Editing a minibinder against an archaeal dihydrofolate reductase

The starting design is a 90-residue helical minibinder that lays its first helix against an archaeal dihydrofolate reductase, with a loop and two more helices adding contacts at the edges. The structures and all effects on binding are a prediction model's best guesses, and none has been measured.

Target: MRIVLLAAMDKKRAIGISGELPWHLSTDLQRFKERTLGRPIVMGRATFESIGRPLPGRTNIVLTRNTEWEADGVSVVHDTESALEIAWKESAEELCVIGGGQVYALFLGKADVLELTFVEVEVAGADTWFPDWAVLGEWHEVNRSEHIAGEKDDHDFTTVTLIRP

Starting design: MSEEEEKEAEEYKKFLNRKLRYILIIDDYEALKEAAIELYEAYEKYTKKFPQYYEDYERVYRELMKRLRKYDPEFNPDNPEEFKKYYRRQ

Backbone model:
Amino acid sequence: MRIVLLAAMDKKRAIGISGELPWHLSTDLQRFKERTLGRPIVMGRATFESIGRPLPGRTNIVLTRNTEWEADGVSVVHDTESALEIAWKESAEELCVIGGGQVYALFLGKADVLELTFVEVEVAGADTWFPDWAVLGEWHEVNRSEHIAGEKDDHDFTTVTLIRP
Amino acid sequence: MSEEEEKEAEEYKKFLNRKLRYILIIDDYEALKEAAIELYEAYEKYTKKFPQYYEDYERVYRELMKRLRKYDPEFNPDNPEEFKKYYRRQ
């Protein structure tokens, strides 16, 4: 089973401001939907609350230290191994890690694939970042696509797929 | 604007942004219908109160209607009364 991290970040690895995405990229959100449909997703509680509801067509796993937290339509876990066990029990080929920053950091050491979106912006006032993946081994770029902002995208962005042998 | 109204306005903008993202990352008719009900309730409560966010609201509305029409091709996006049919289906 492969562990895949999906994230969009600015030039300094910023991913959020006060629990919100600092941009709107409809084209990248379509990629996110296609990449995650039919696969288990794992996220932190703040990310789940930002989405507002479980994402249909995907097993929703919420990783939190709060042992009393629960929500309809999600599987609640308290460590990374329990999230992996849920994905394994449904014979998933991939587990998709969708944020936030603490959850990315918890999974980065186990990650096989990084699906990264580099947004052409420098966000002021960011309080959440994607971890520096370069410190945890050598990543090989296997795909890159550049996107000029469409009508429904705030910024140009580049998508990159990185693998760790 | 009062401190309470500023907080309410911020919450409404946050709702619109989150709803837009949600409808763009799902492919499910029941979830889209639930989003339509929520958007209509927000429209009734906030649109006149916070007209500065009307363009944000319209963006969510257009994306939602585009997706709902895939499941209900006879849906008329120019008629706000169309939302009422989703209330009856709950």

The binder's R21, Y22, L24 and I25 meet a largely hydrophobic patch formed by the target's L21, L29, F32, I51 and L55. The following loop rests against target P56. Around this core, binder R18 pairs with target E20, binder E34 and E38 with target R53, and binder E63 with target K152. Each round makes an edit to the binder and compares it with the incumbent, the best design so far.

Round 1 is D28L, replacing a loop aspartate that touches target P56. The predicted affinity falls far below the incumbent's, and the model cannot place the variant with confidence. Leucine might seem a natural partner for proline, so the aspartate probably contributes something beyond that contact.

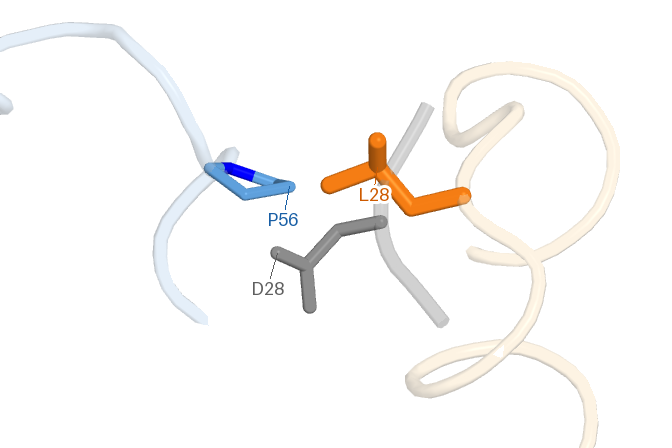
D28L beside target P56, with the old side chain gray, the new one orange and target residues blue. Dashes in these pictures mark polar contacts in a single prediction; a bond that most other predictions lack is treated as absent in the text.

Round 2 tries D28A at the same spot against target P56. In the model, this appears to compromise binding severely, again leaving no reliable pose. Since alanine is small, excess bulk is unlikely to be the common problem.

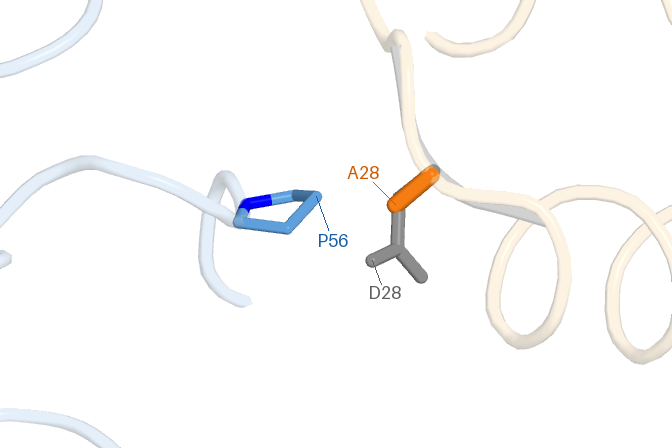
D28A laid onto the earlier pose, with target P56.

Round 3 is R21K, where the arginine lies against target L21 and L29. Compared with the incumbent, it is predicted to reduce affinity sharply, and the binding mode becomes uncertain. Lysine keeps the charge, which suggests that arginine's reach and flat guanidinium group are what suit these leucines.

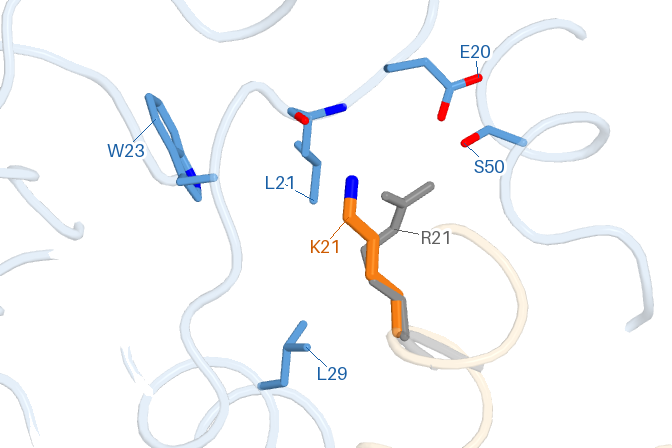
R21K laid onto the earlier pose, with target E20, L21, W23, L29 and S50.

Round 4, E34D, shortens a second-helix glutamate that leans on target R53 and forms a salt bridge with it. Predicted affinity shows no real departure from the incumbent. Aspartate gives up the packing but keeps the bridge, perhaps because the flexible arginine can adjust.

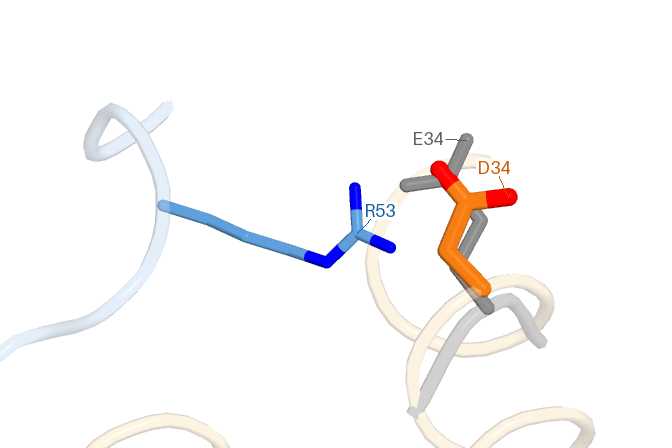
E34D with target R53.

Round 5 is R18G. This arginine pairs with target E20, hydrogen-bonds to the backbone of target E49 and touches target S50. The edit appears to weaken modelled binding drastically, and no trustworthy pose emerges. Glycine can supply none of those side-chain interactions and also tends to destabilize helices, so both effects may contribute.

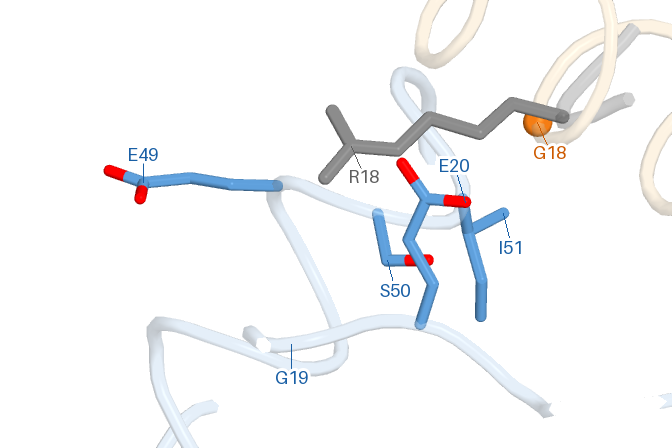
R18G with target G19, E20, E49, S50 and I51.

Round 6, D28E, lengthens the aspartate next to target P56 by one carbon. It is predicted to bind much more weakly than the incumbent. The glutamate still touches P56, but binder R59 loses its hydrogen bond to target H24, and binder R67 approaches the similarly charged target K33. Negative charge alone is apparently not enough here.

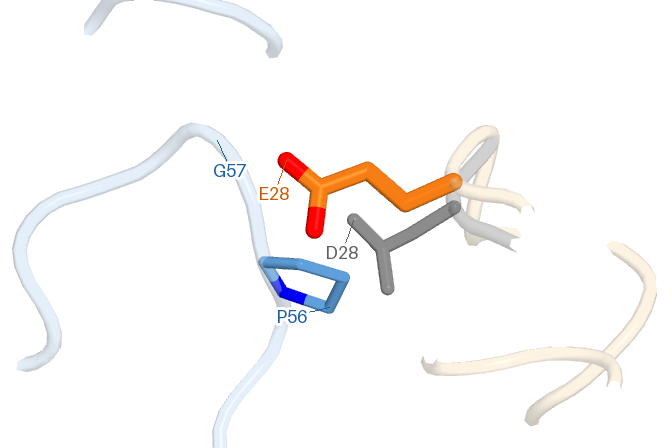
D28E with target P56 and G57.

Round 7 puts D28P at that same contact with target P56. Expected affinity drops steeply, with no dependable placement. The contacts do not explain why all four replacements fare so badly. One possibility is that aspartate's short side chain hydrogen-bonds to nearby binder backbone, shaping the turn into the second helix.

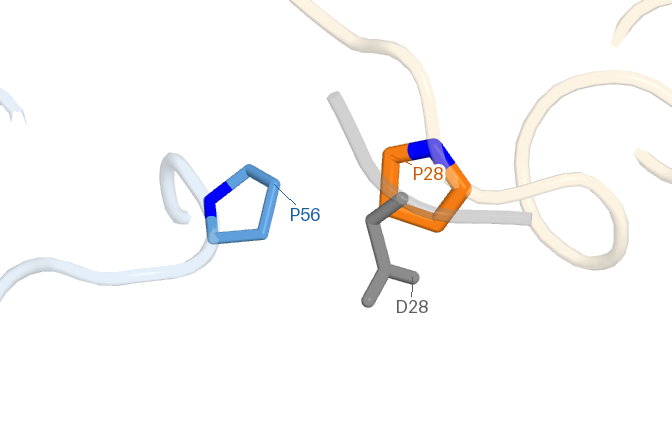
D28P with target P56.

Round 8 is E63P, removing a third-helix glutamate that touches and pairs with target K152. In the prediction, it appears neutral. Proline makes no lasting target contact, binder R59 loses its bond to target H24, and binder K66 no longer sits near K152. Meanwhile binder D27 gains a salt bridge to target K33, which binder R67 also approaches. Either these shifts cancel or this edge contributes little.

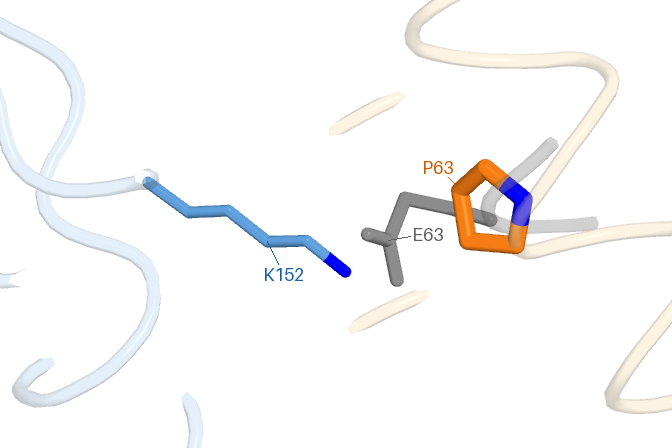
E63P with target K152.

Round 9, E38T, replaces the other glutamate bridging to target R53. It is predicted to cut affinity heavily, and the model finds no convincing pose. Threonine is shorter, uncharged and less comfortable in a helix, so the cause could be the missing ion pair, a disturbed helix or both.

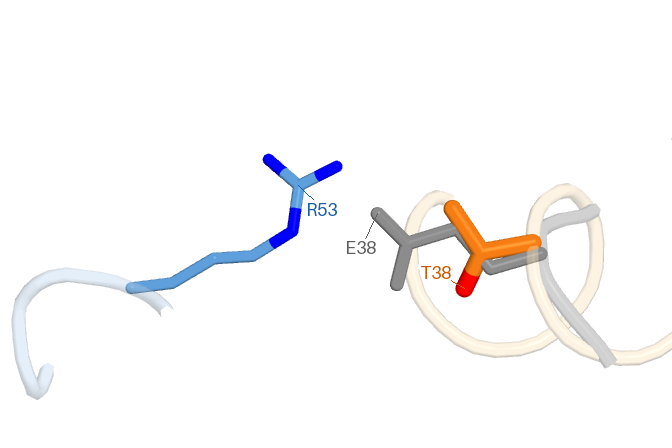
E38T laid onto the earlier pose, with target R53.

Round 10 is I25M. The isoleucine contacts target L29, F32 and L55, and its backbone hydrogen-bonds to target R58. Predicted affinity improves, and I25M becomes part of the incumbent. Methionine keeps those interactions and also reaches target I51, so a longer, unbranched side chain probably fills the hydrophobic patch better. The gain comes even though binder L20 and R59 lose their contacts with target H24.

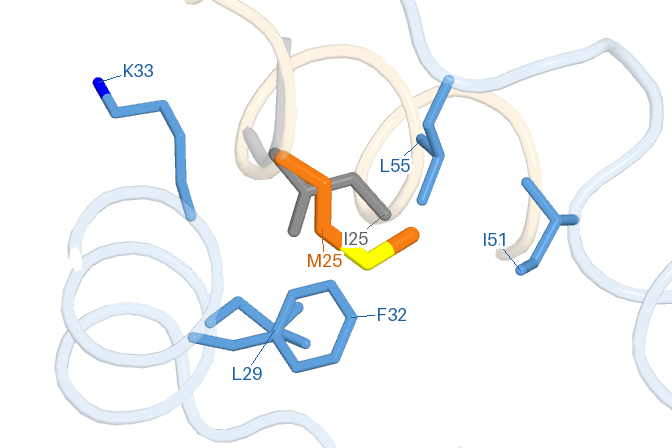
I25M with target L29, F32, K33, I51 and L55.

Round 11 tries N17R. In the new incumbent, this asparagine touches and hydrogen-bonds to target H24. Modelled binding appears unchanged, so the edit is not kept. Arginine only grazes target L21 and W23, while binder L20 regains target H24 and binder L24 picks up target Q30. This looks like an even exchange of peripheral contacts.

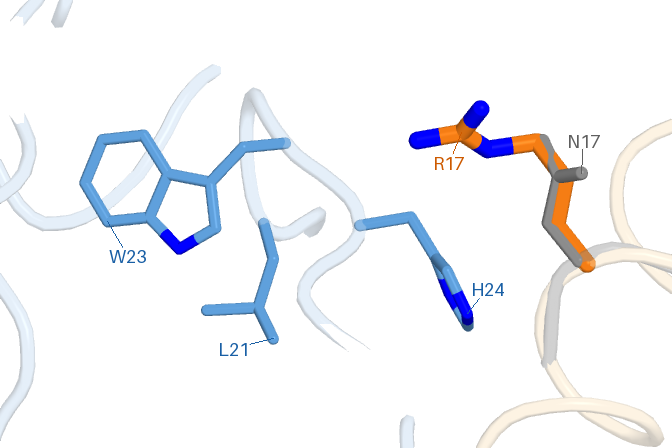
N17R with target L21, W23 and H24.

Round 12 is L24Y, at a leucine resting on target S26 and L29. Compared with the incumbent, it is predicted to enhance affinity, and it is carried forward alongside I25M. Tyrosine retains both neighbours, extends to target H24 and hydrogen-bonds to S26, and binder L20 returns to H24. A ring with a hydroxyl plausibly suits this boundary between hydrophobic and polar surface.

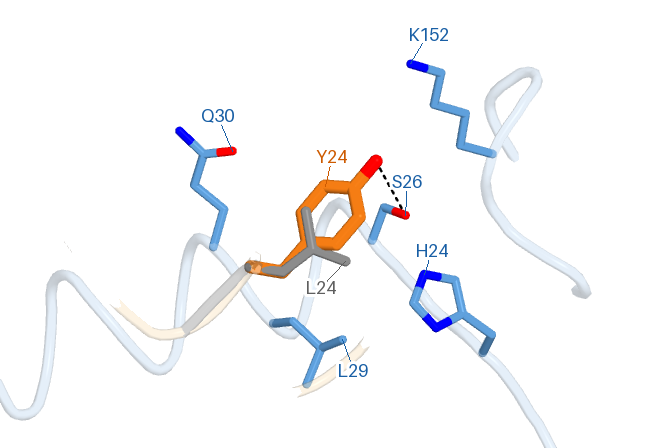
L24Y with target H24, S26, L29, Q30 and K152.

Round 13 applies N17R to this updated incumbent, where the asparagine has no consistent target contact. Computed affinity stays about level. Arginine now hydrogen-bonds to the backbone of target L21, but an exposed bond may gain little over bonding to water. N17 stays.

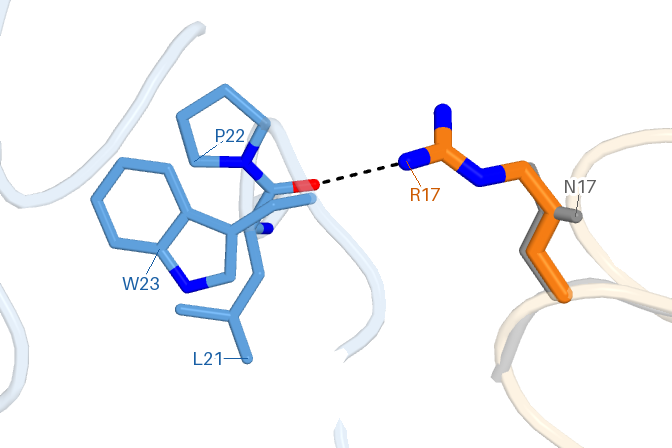
N17R with target L21, P22 and W23.

Round 14 is Y22W. The tyrosine nestles against target I51, R53 and L55 and hydrogen-bonds to the backbone of target P54. The edit appears to compromise predicted binding. Tryptophan keeps that packing and spreads onto P54 and P56, but loses the hydrogen bond. The extra surface presumably cannot make up for a well-placed hydroxyl.

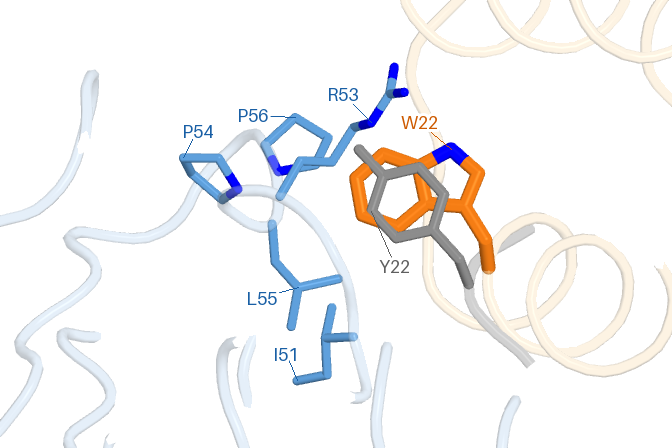
Y22W with target I51, R53, P54, L55 and P56.

Round 15, I26Y, changes a loop isoleucine lying against target P56. It is predicted to reduce affinity greatly, and the variant has no well-defined pose. The larger ring may crowd the target or distort the loop, though there are no reliable contacts to confirm either.

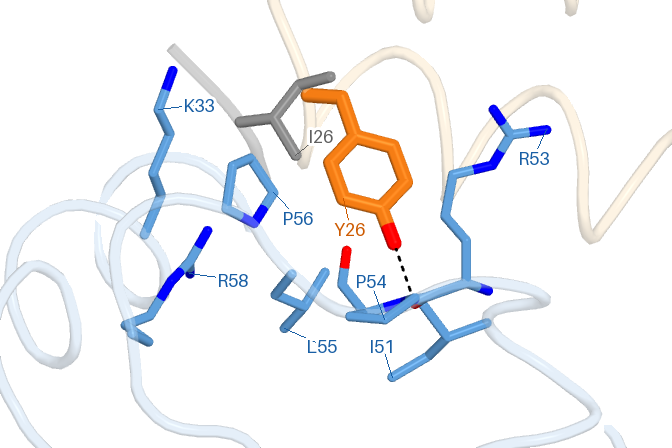
I26Y with target K33, I51, R53, P54, L55, P56 and R58.

Round 16 is K14R, at a lysine that in the incumbent both touches and pairs with target E20. Expected affinity matches the incumbent's. Arginine reproduces both interactions, suggesting that either positive side chain serves here. K14 is retained.

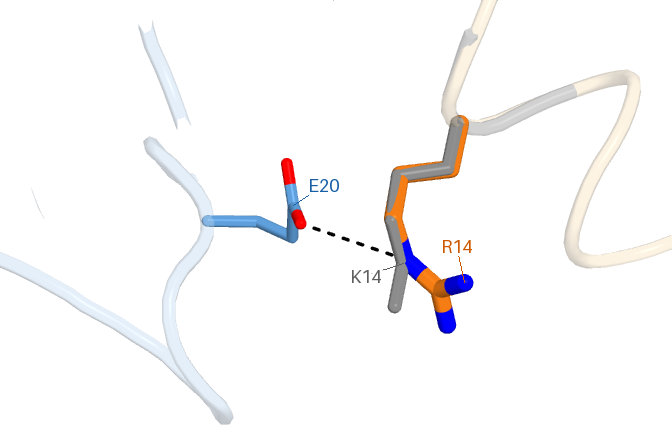
K14R with target E20.

Round 17 tries E34Y, at the glutamate that rests on and pairs with target R53. In the model, it appears neutral for binding and is not adopted. Tyrosine lies against R53 without a salt bridge, binder E38 loses its bridge too, and binder K19 is no longer close to that arginine. Ring contact and reduced repulsion may offset the losses. This also suggests that the drop with E38T involved more than a missing ion pair.

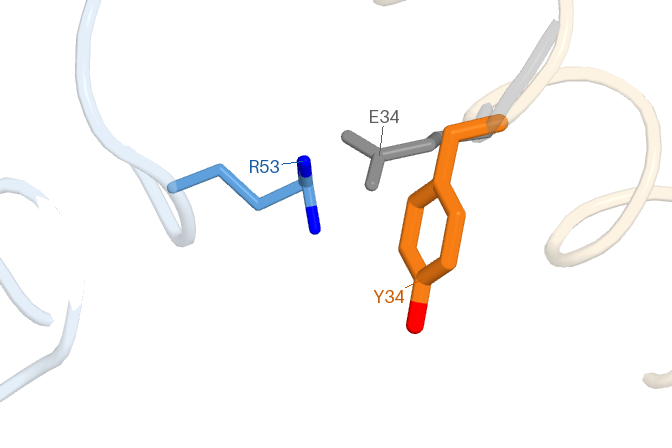
E34Y with target R53.

Round 18, K66E, reverses a positive charge sitting close to target K152. Compared with the incumbent, it is predicted to preserve affinity, and it is not kept. A salt bridge replaces the repulsion, yet brings no clear benefit. Together with E63P, this suggests that charge pairing at K152 matters little, perhaps because water screens it.

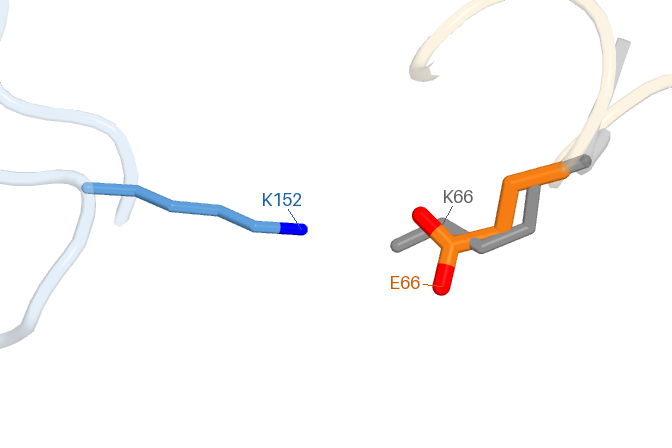
K66E with target K152.

The best design overall carries I25M and L24Y. It has a confidently modelled interface and is predicted to bind better than the starting design.

Final design: MSEEEEKEAEEYKKFLNRKLRYIYMIDDYEALKEAAIELYEAYEKYTKKFPQYYEDYERVYRELMKRLRKYDPEFNPDNPEEFKKYYRRQ

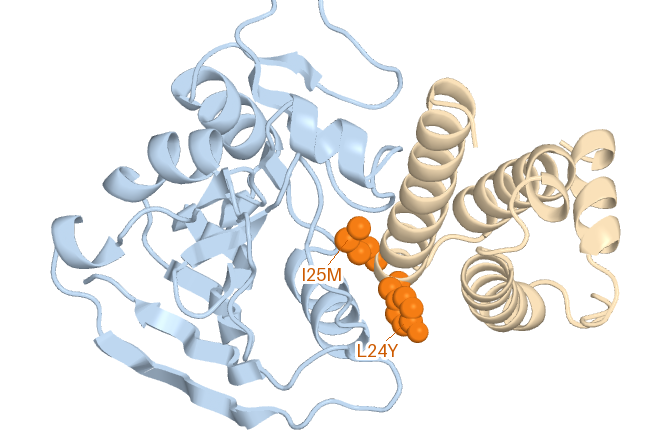
The final complex, with the target pale blue, the binder pale orange and the changed side chains as orange spheres.

For this target, the predictions favor a closely fitted first helix. Binder position 25 wants a long, flexible hydrophobic side chain such as methionine against target L29, F32, I51 and L55, and position 24 a tyrosine that can hydrogen-bond to target S26. They also favor keeping binder R18 at target E20, R21 over target L21 and L29, and Y22 bonded to the backbone of target P54. Binder I26 and D28 beside target P56 are best left alone, as is E38 near target R53.

In the binder, avoid glycine at 18, lysine at 21, bigger rings at 22 and 26, threonine at 38 and even a conservative swap at 28. Binder positions 14, 17, 34, 63 and 66 tolerate the edits tried, but new polar contacts at the rim bring no clear predicted gain. The modelled improvements come from fitting the hydrophobic patch and its border more fully.